# Nanobody design against ribosome-binding factor A

The target is ribosome-binding factor A from an unclassified actinomycete, a bacterial protein that helps the small ribosomal subunit mature. The sequence used may cover only one domain.

Target sequence: MAPDLAVRQEFLKTLEGKLEVAAINNPKAISSWKLSSSLDYVTIMCTEESLSEPLIEHIATSVTRLLGVGKRLNMVDRALRAVTVECLPEAGNSVLLRRVYAVD

The binder is a nanobody (VHH) of 120 residues, numbered sequentially along the chain rather than by an antibody scheme.

Starting sequence: QVQLQESGGGLVQAGGSLRLSCAASGSTLSSNSVGWYRQAPGKQRELVAHSSRSGYTRYADSVKGRFTISRDNAKNTVYLQMNSLKPEDTAVYYCNAIILIEEGVRKRYWGQGTQVTVSS

The site on the target combines a helix carrying E16, E20, A23 and I24, a loop with P27 and I30, and a strand running from S31 to K34. In the starting design, the binder's CDR1 and CDR2 face the helix, CDR3 pairs with the strand, and framework residues Y37, L47 and W110 lie against target I24 and P27.

Every structure and effect described here comes from a prediction model, and no binding has been measured. Each variant is made from, and compared with, the best design so far, called the parent sequence.

## 1. S52L

S52L yields a binder that is predicted to grip the target more firmly than the parent sequence. In CDR2, S52 has no stable contact with the target, whereas leucine lies against target E20 and I24. Binder R53 also gains a backbone hydrogen bond to E20. Leucine plausibly suits the nonpolar surface formed by the isoleucine and the carbon stem of the glutamate. L52 is carried forward.

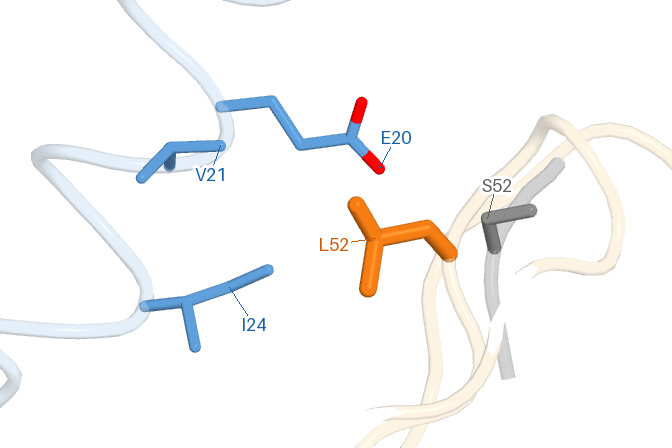
S52L beside target E20, V21 and I24, with the old side chain in gray, the new one in orange and target residues in blue. Dashes in these pictures mark polar contacts in a single prediction; only those that persist from model to model count as bonds in the text.

## 2. L52H

The complex bearing L52H is predicted to be far looser than that of the parent sequence. Histidine hydrogen-bonds to target E20 but gives up leucine's packing on E20 and I24. Binder S33 stops packing on E20, and R53 loses its backbone bond to it. A rigid polar ring may fit poorly here and unsettle its neighbors. L52 stays.

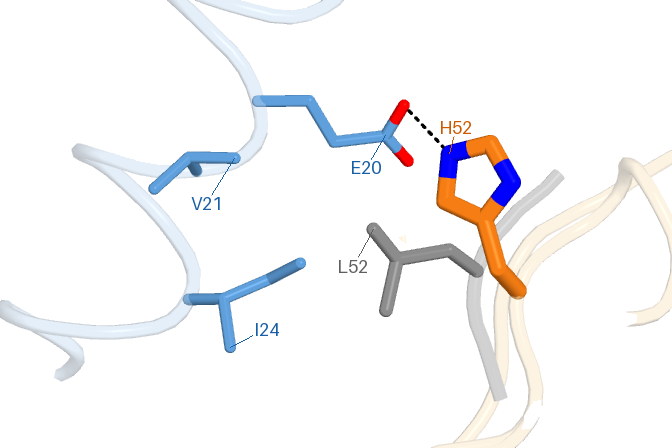
L52H with target E20, V21 and I24.

## 3. R108F

If the binder takes on R108F, its engagement with the target is expected to be impaired. In CDR3, R108 hydrogen-bonds to the backbone of target A23 and I30 and rests against A23, P27 and S31. Phenylalanine keeps the main-chain bond to S31 and the packing on A23 and S31, but loses the rest. Binder S33, L47 and L52 also shed contacts with the helix. Backbone carbonyls accept hydrogen bonds, so the likely problem is that phenylalanine has no side-chain donor to offer them. R108 stays.

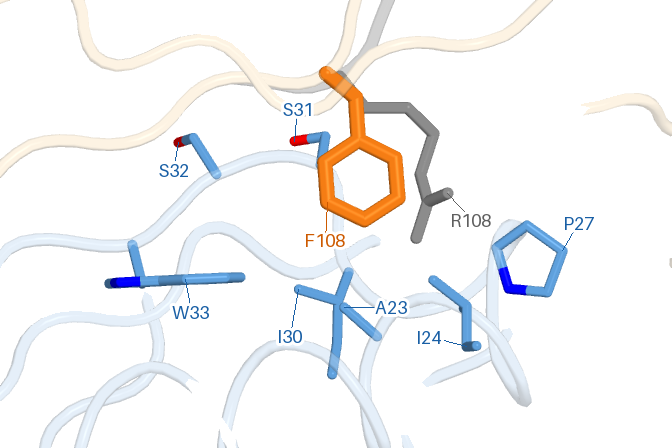
R108F among target A23, I24, P27, I30, S31, S32 and W33.

## 4. S33F

S33F is predicted to weaken binding. The binder's S33, in CDR1, sits against target E20, while phenylalanine reaches to I24. Binder H50 and L52 both lose their contact with I24, and L52 leaves E20 as well. The large ring appears to displace residues that already cover this surface. The replacement is dropped.

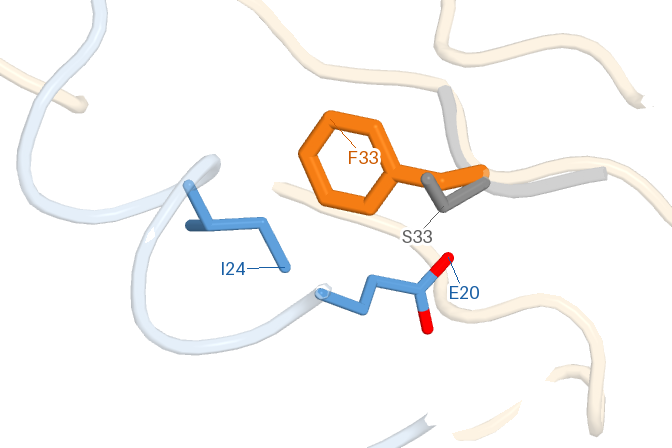
S33F with target E20 and I24.

## 5. I98P

The model places I98P far below the parent sequence. I98, near the start of CDR3, packs against target W33. With proline, the model cannot place the binder reliably, so there are no new contacts to interpret. Proline removes a backbone NH and restricts the chain, which could distort CDR3 as well as remove isoleucine's bulk. I98 stays.

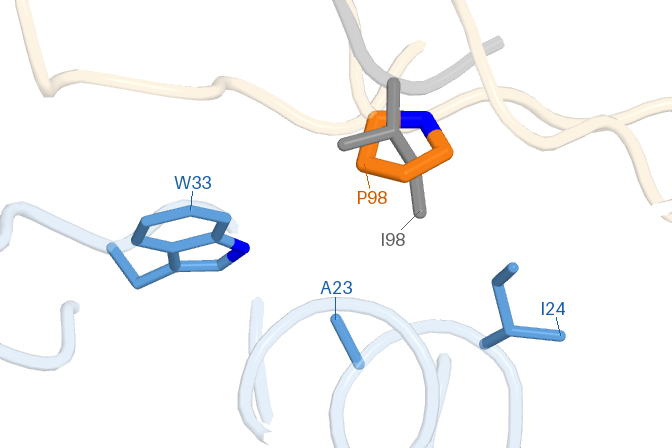
I98P with target A23, I24 and W33.

## 6. R106H

R106H yields a binder that is expected to hold the target more firmly than the parent sequence. At this CDR3 position, arginine and histidine both pack against target W33 and share a main-chain hydrogen bond with it. The only other change is that binder I98 loses its contact with W33, so the contacts do not explain the gain. A compact ring may settle against tryptophan more easily than a long, flexible chain. H106 is carried forward alongside L52.

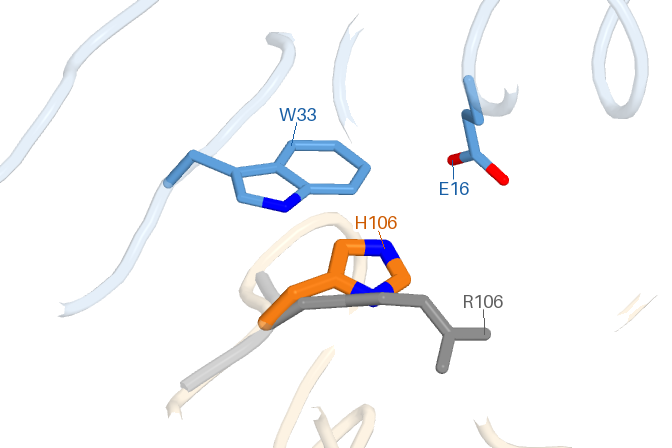
R106H with target E16 and W33.

## 7. L52A, R53K, H106Y and R108F

The complex bearing L52A, R53K, H106Y and R108F together is predicted to be looser than that of the parent sequence. In CDR2, A52 only grazes target E20. K53 hardly reaches E16, losing arginine's salt bridge there and its contacts with E20. In CDR3, Y106 keeps the W33 contacts and adds packing and a hydrogen bond to E16. F108 lies against target A23, I24, I30, S31 and W33, but again lacks the side-chain bonds to the target backbone.

Binder H50 and I98 pick up contacts, while S33 loses its packing on E20. R108F is unfavorable alone and may contribute, but the blame cannot be assigned within this group. None of these replacements is kept.

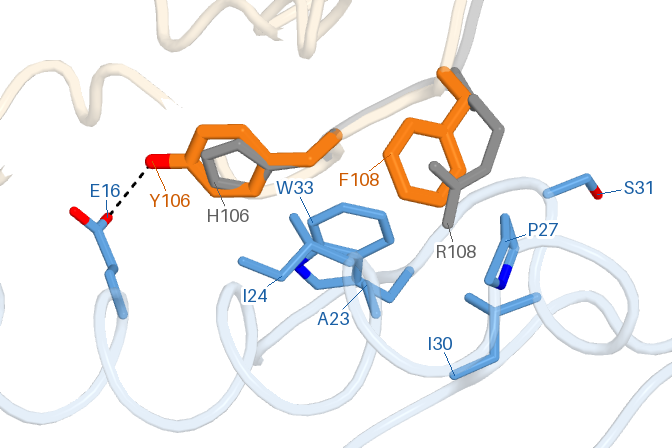
R108F and H106Y with target E16, A23, I24, P27, I30, S31 and W33.

## 8. G104F

With G104F, the binder's engagement with the target is expected to be impaired. G104, in CDR3, makes a main-chain hydrogen bond with target L35. Phenylalanine keeps it and adds packing on E16 and S37, and binder H106 gains a hydrogen bond to E16. These additions do not account for the decline. One possibility is that the loop needs a backbone shape that glycine adopts more easily. G104 stays.

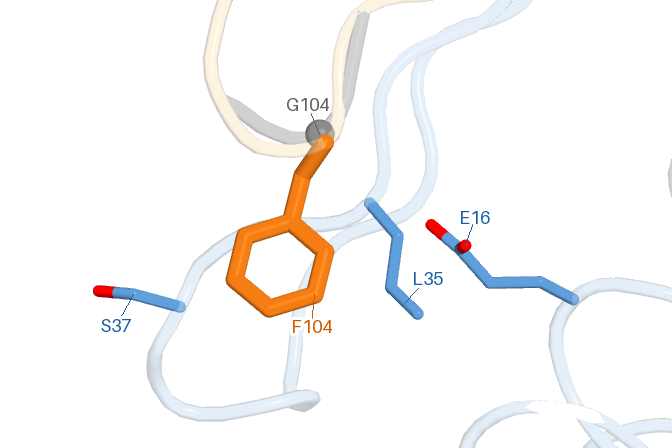
G104F with target E16, L35 and S37.

## 9. I98A

I98A is predicted to weaken binding greatly. In the current parent sequence, I98 rests against target A23, while alanine touches W33 instead. Binder H106 gains a bond to E16 and R108 gains packing on A23, to no overall benefit. Since both alanine and proline fare so poorly, isoleucine's branched bulk probably fills space between the target's helix and strand, or supports the shape of CDR3. I98 stays.

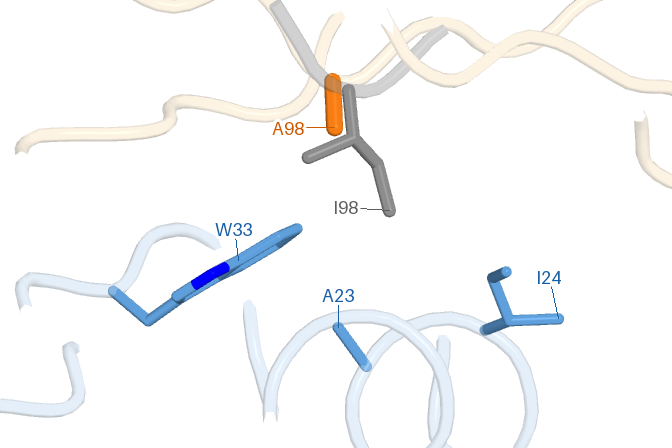
I98A with target A23, I24 and W33.

## 10. L52S

The model places L52S, a return to the starting residue, about level with the parent sequence. Serine gives up the packing on target I24 and only brushes E20. However, binder H50 now packs on and hydrogen-bonds to E20, and I98 reaches I24. These neighbors may compensate, so leucine's earlier advantage seems to depend on the surrounding sequence. L52 is retained.

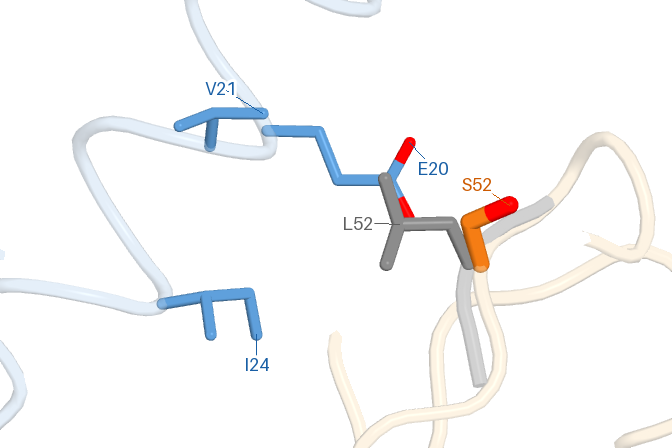
L52S with target E20, V21 and I24.

## 11. R53K

R53K yields a binder that is predicted to grip the target about as firmly as the parent sequence. Lysine reproduces arginine's salt bridge with target E16, its backbone hydrogen bond to E20 and its packing on E20. Both side chains are long and positive, which fits this acidic face of the helix. With no gain, R53 stays.

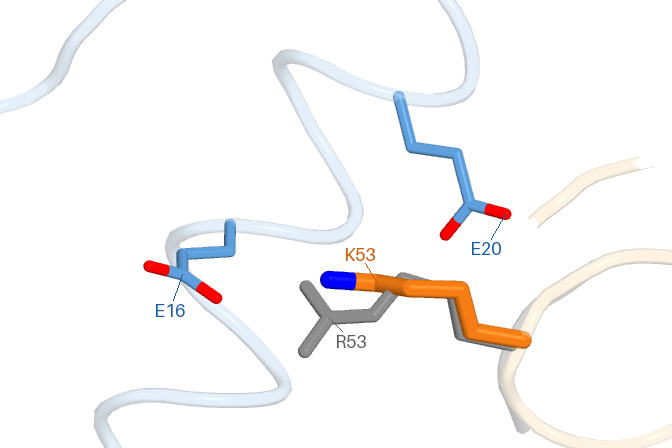
R53K with target E16 and E20.

## 12. R53S, E103D, K107R and R108H

The complex bearing R53S, E103D, K107R and R108H together is predicted to be tighter than that of the parent sequence. S53 gives up the salt bridge with target E16, but keeps the backbone bond to E20 and hydrogen-bonds to it through its side chain. In CDR3, E103 has only glancing contact with target K34 and S37, whereas D103 makes a backbone hydrogen bond to K34.

R107 packs on target S32, as lysine does, and adds a salt bridge with E90 in another loop. H108 preserves arginine's contacts, including the bonds to the backbone of A23 and I30. Unlike phenylalanine, its ring can donate hydrogen bonds. Elsewhere, binder S33 loses a bond to E20 and G104 loses its bond to L35. No single replacement can be credited, and all four are carried forward.

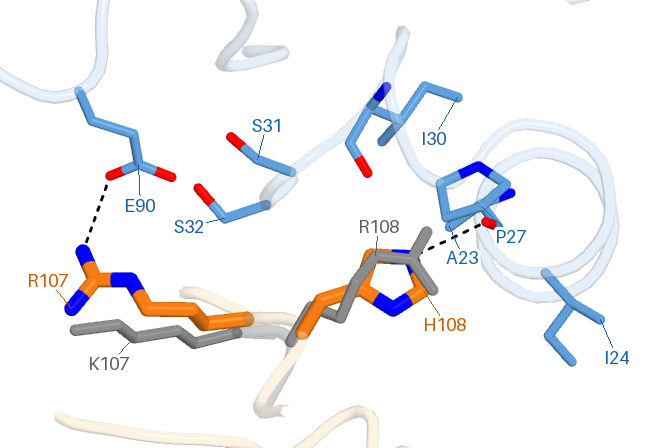
R108H and K107R with target A23, I24, P27, I30, S31, S32 and E90.

## 13. L52S

If the new parent sequence takes on L52S, its engagement with the target is expected to be roughly preserved. Serine again skims target E20 where leucine packs on E20 and I24. Binder R58 also loses a hydrogen bond to target N25, and R107 loses its salt bridge with E90. No new contact appears that would explain why these losses are tolerated. L52 is retained.

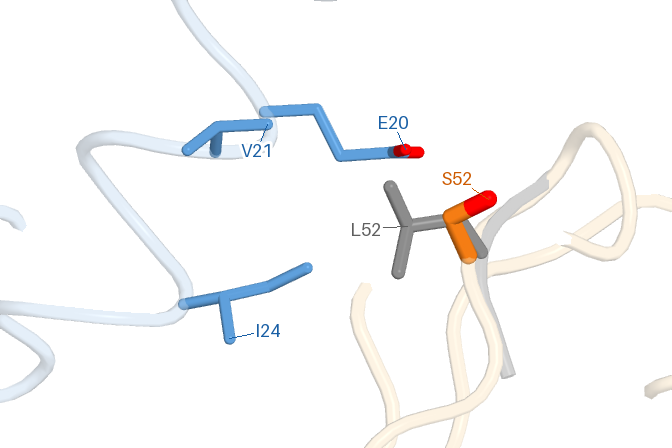
L52S with target E20, V21 and I24.

## 14. R107L

R107L is predicted to weaken binding. Leucine still packs on target S32 but cannot form the salt bridge with E90, and binder R58 loses its bond to N25. Both interactions also vanish in variant 13 at no evident cost, so their loss is an incomplete explanation. A long, positive side chain may simply suit these polar surroundings better than a hydrophobic one. R107 stays.

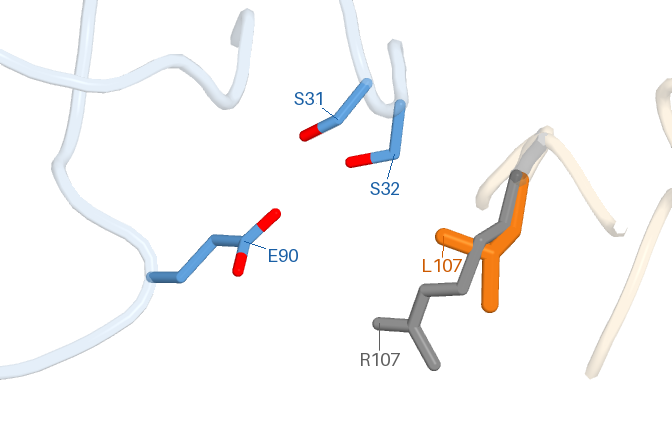
R107L with target S31, S32 and E90.

## 15. H50F

The model places H50F about level with the parent sequence. At this CDR2 position, both histidine and phenylalanine lie against target I24, and binder S33 gains a hydrogen bond to E20 in the variant. Covering the isoleucine with a flat ring seems sufficient, whether or not that ring is polar. H50 is retained.

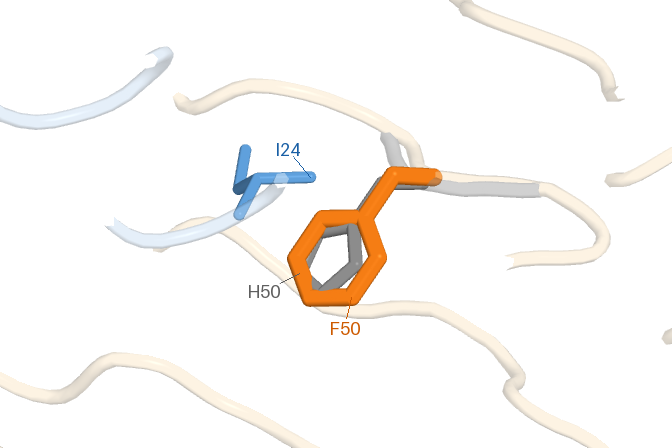
H50F with target I24.

## 16. S53K

S53K yields a binder that is expected to hold the target about as firmly as the parent sequence. Lysine keeps the backbone bond to target E20 and trades serine's side-chain bond for packing, while binder S33 gains a hydrogen bond to E20. No salt bridge with E16 forms. Arginine, lysine and serine can all make the backbone bond, which may explain this position's tolerance. S53 is retained.

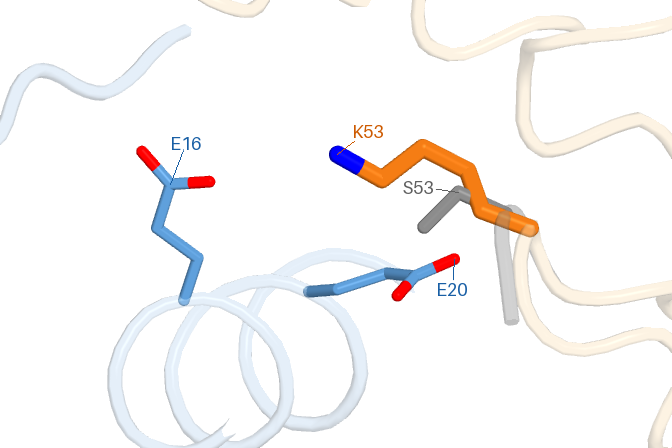
S53K with target E16 and E20.

## The resulting design

The best design is variant 12, which carries S52L, R53S, E103D, R106H, K107R and R108H relative to the start. It is predicted to bind far better than the starting design, and its interface is modelled with confidence.

Final sequence: QVQLQESGGGLVQAGGSLRLSCAASGSTLSSNSVGWYRQAPGKQRELVAHSLSSGYTRYADSVKGRFTISRDNAKNTVYLQMNSLKPEDTAVYYCNAIILIEDGVHRHYWGQGTQVTVSS

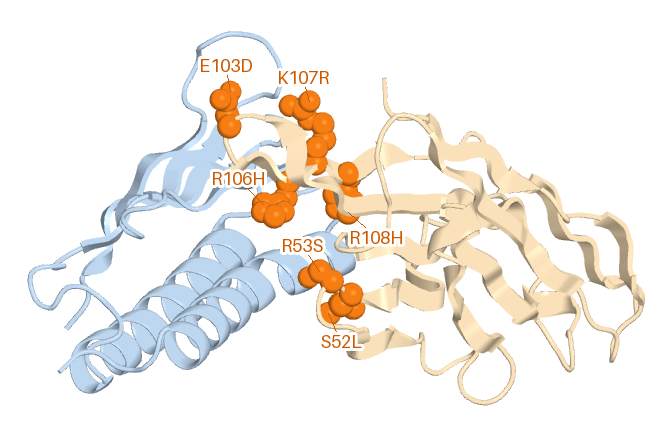
The final complex, with the target in pale blue, the binder in pale orange and the side chains that differ from the start as orange spheres.

## What this target wants from a binder

The predictions favor a CDR3 that runs along the target strand, with main-chain bonds from binder positions 106 and 108 to W33 and S31, and V105 against K34. Within that loop, they favor isoleucine at 98, glycine at 104, histidine at 106 against W33, and arginine over leucine at 107, near S32 and E90. Position 108 appears to need a donor for the backbone of target A23 and I30, which either arginine or histidine supplies.

On the helix, the favored designs keep target I24 covered and offer hydrogen bonds to E20. Binder position 33 does better small, 50 accepts histidine or phenylalanine, and 52 takes leucine, although serine matches it in later designs. Position 53 accepts arginine, lysine or serine, and a salt bridge to E16 seems optional. Framework Y37, L47 and W110 complete the contact with I24 and P27, but no variant tests them.

The replacements to avoid are proline or alanine at 98 and histidine at 52, which carry the largest predicted penalties, followed by phenylalanine at 33, 104 or 108 and leucine at 107. At this site, extra bulk and extra contacts do not reliably improve predicted binding.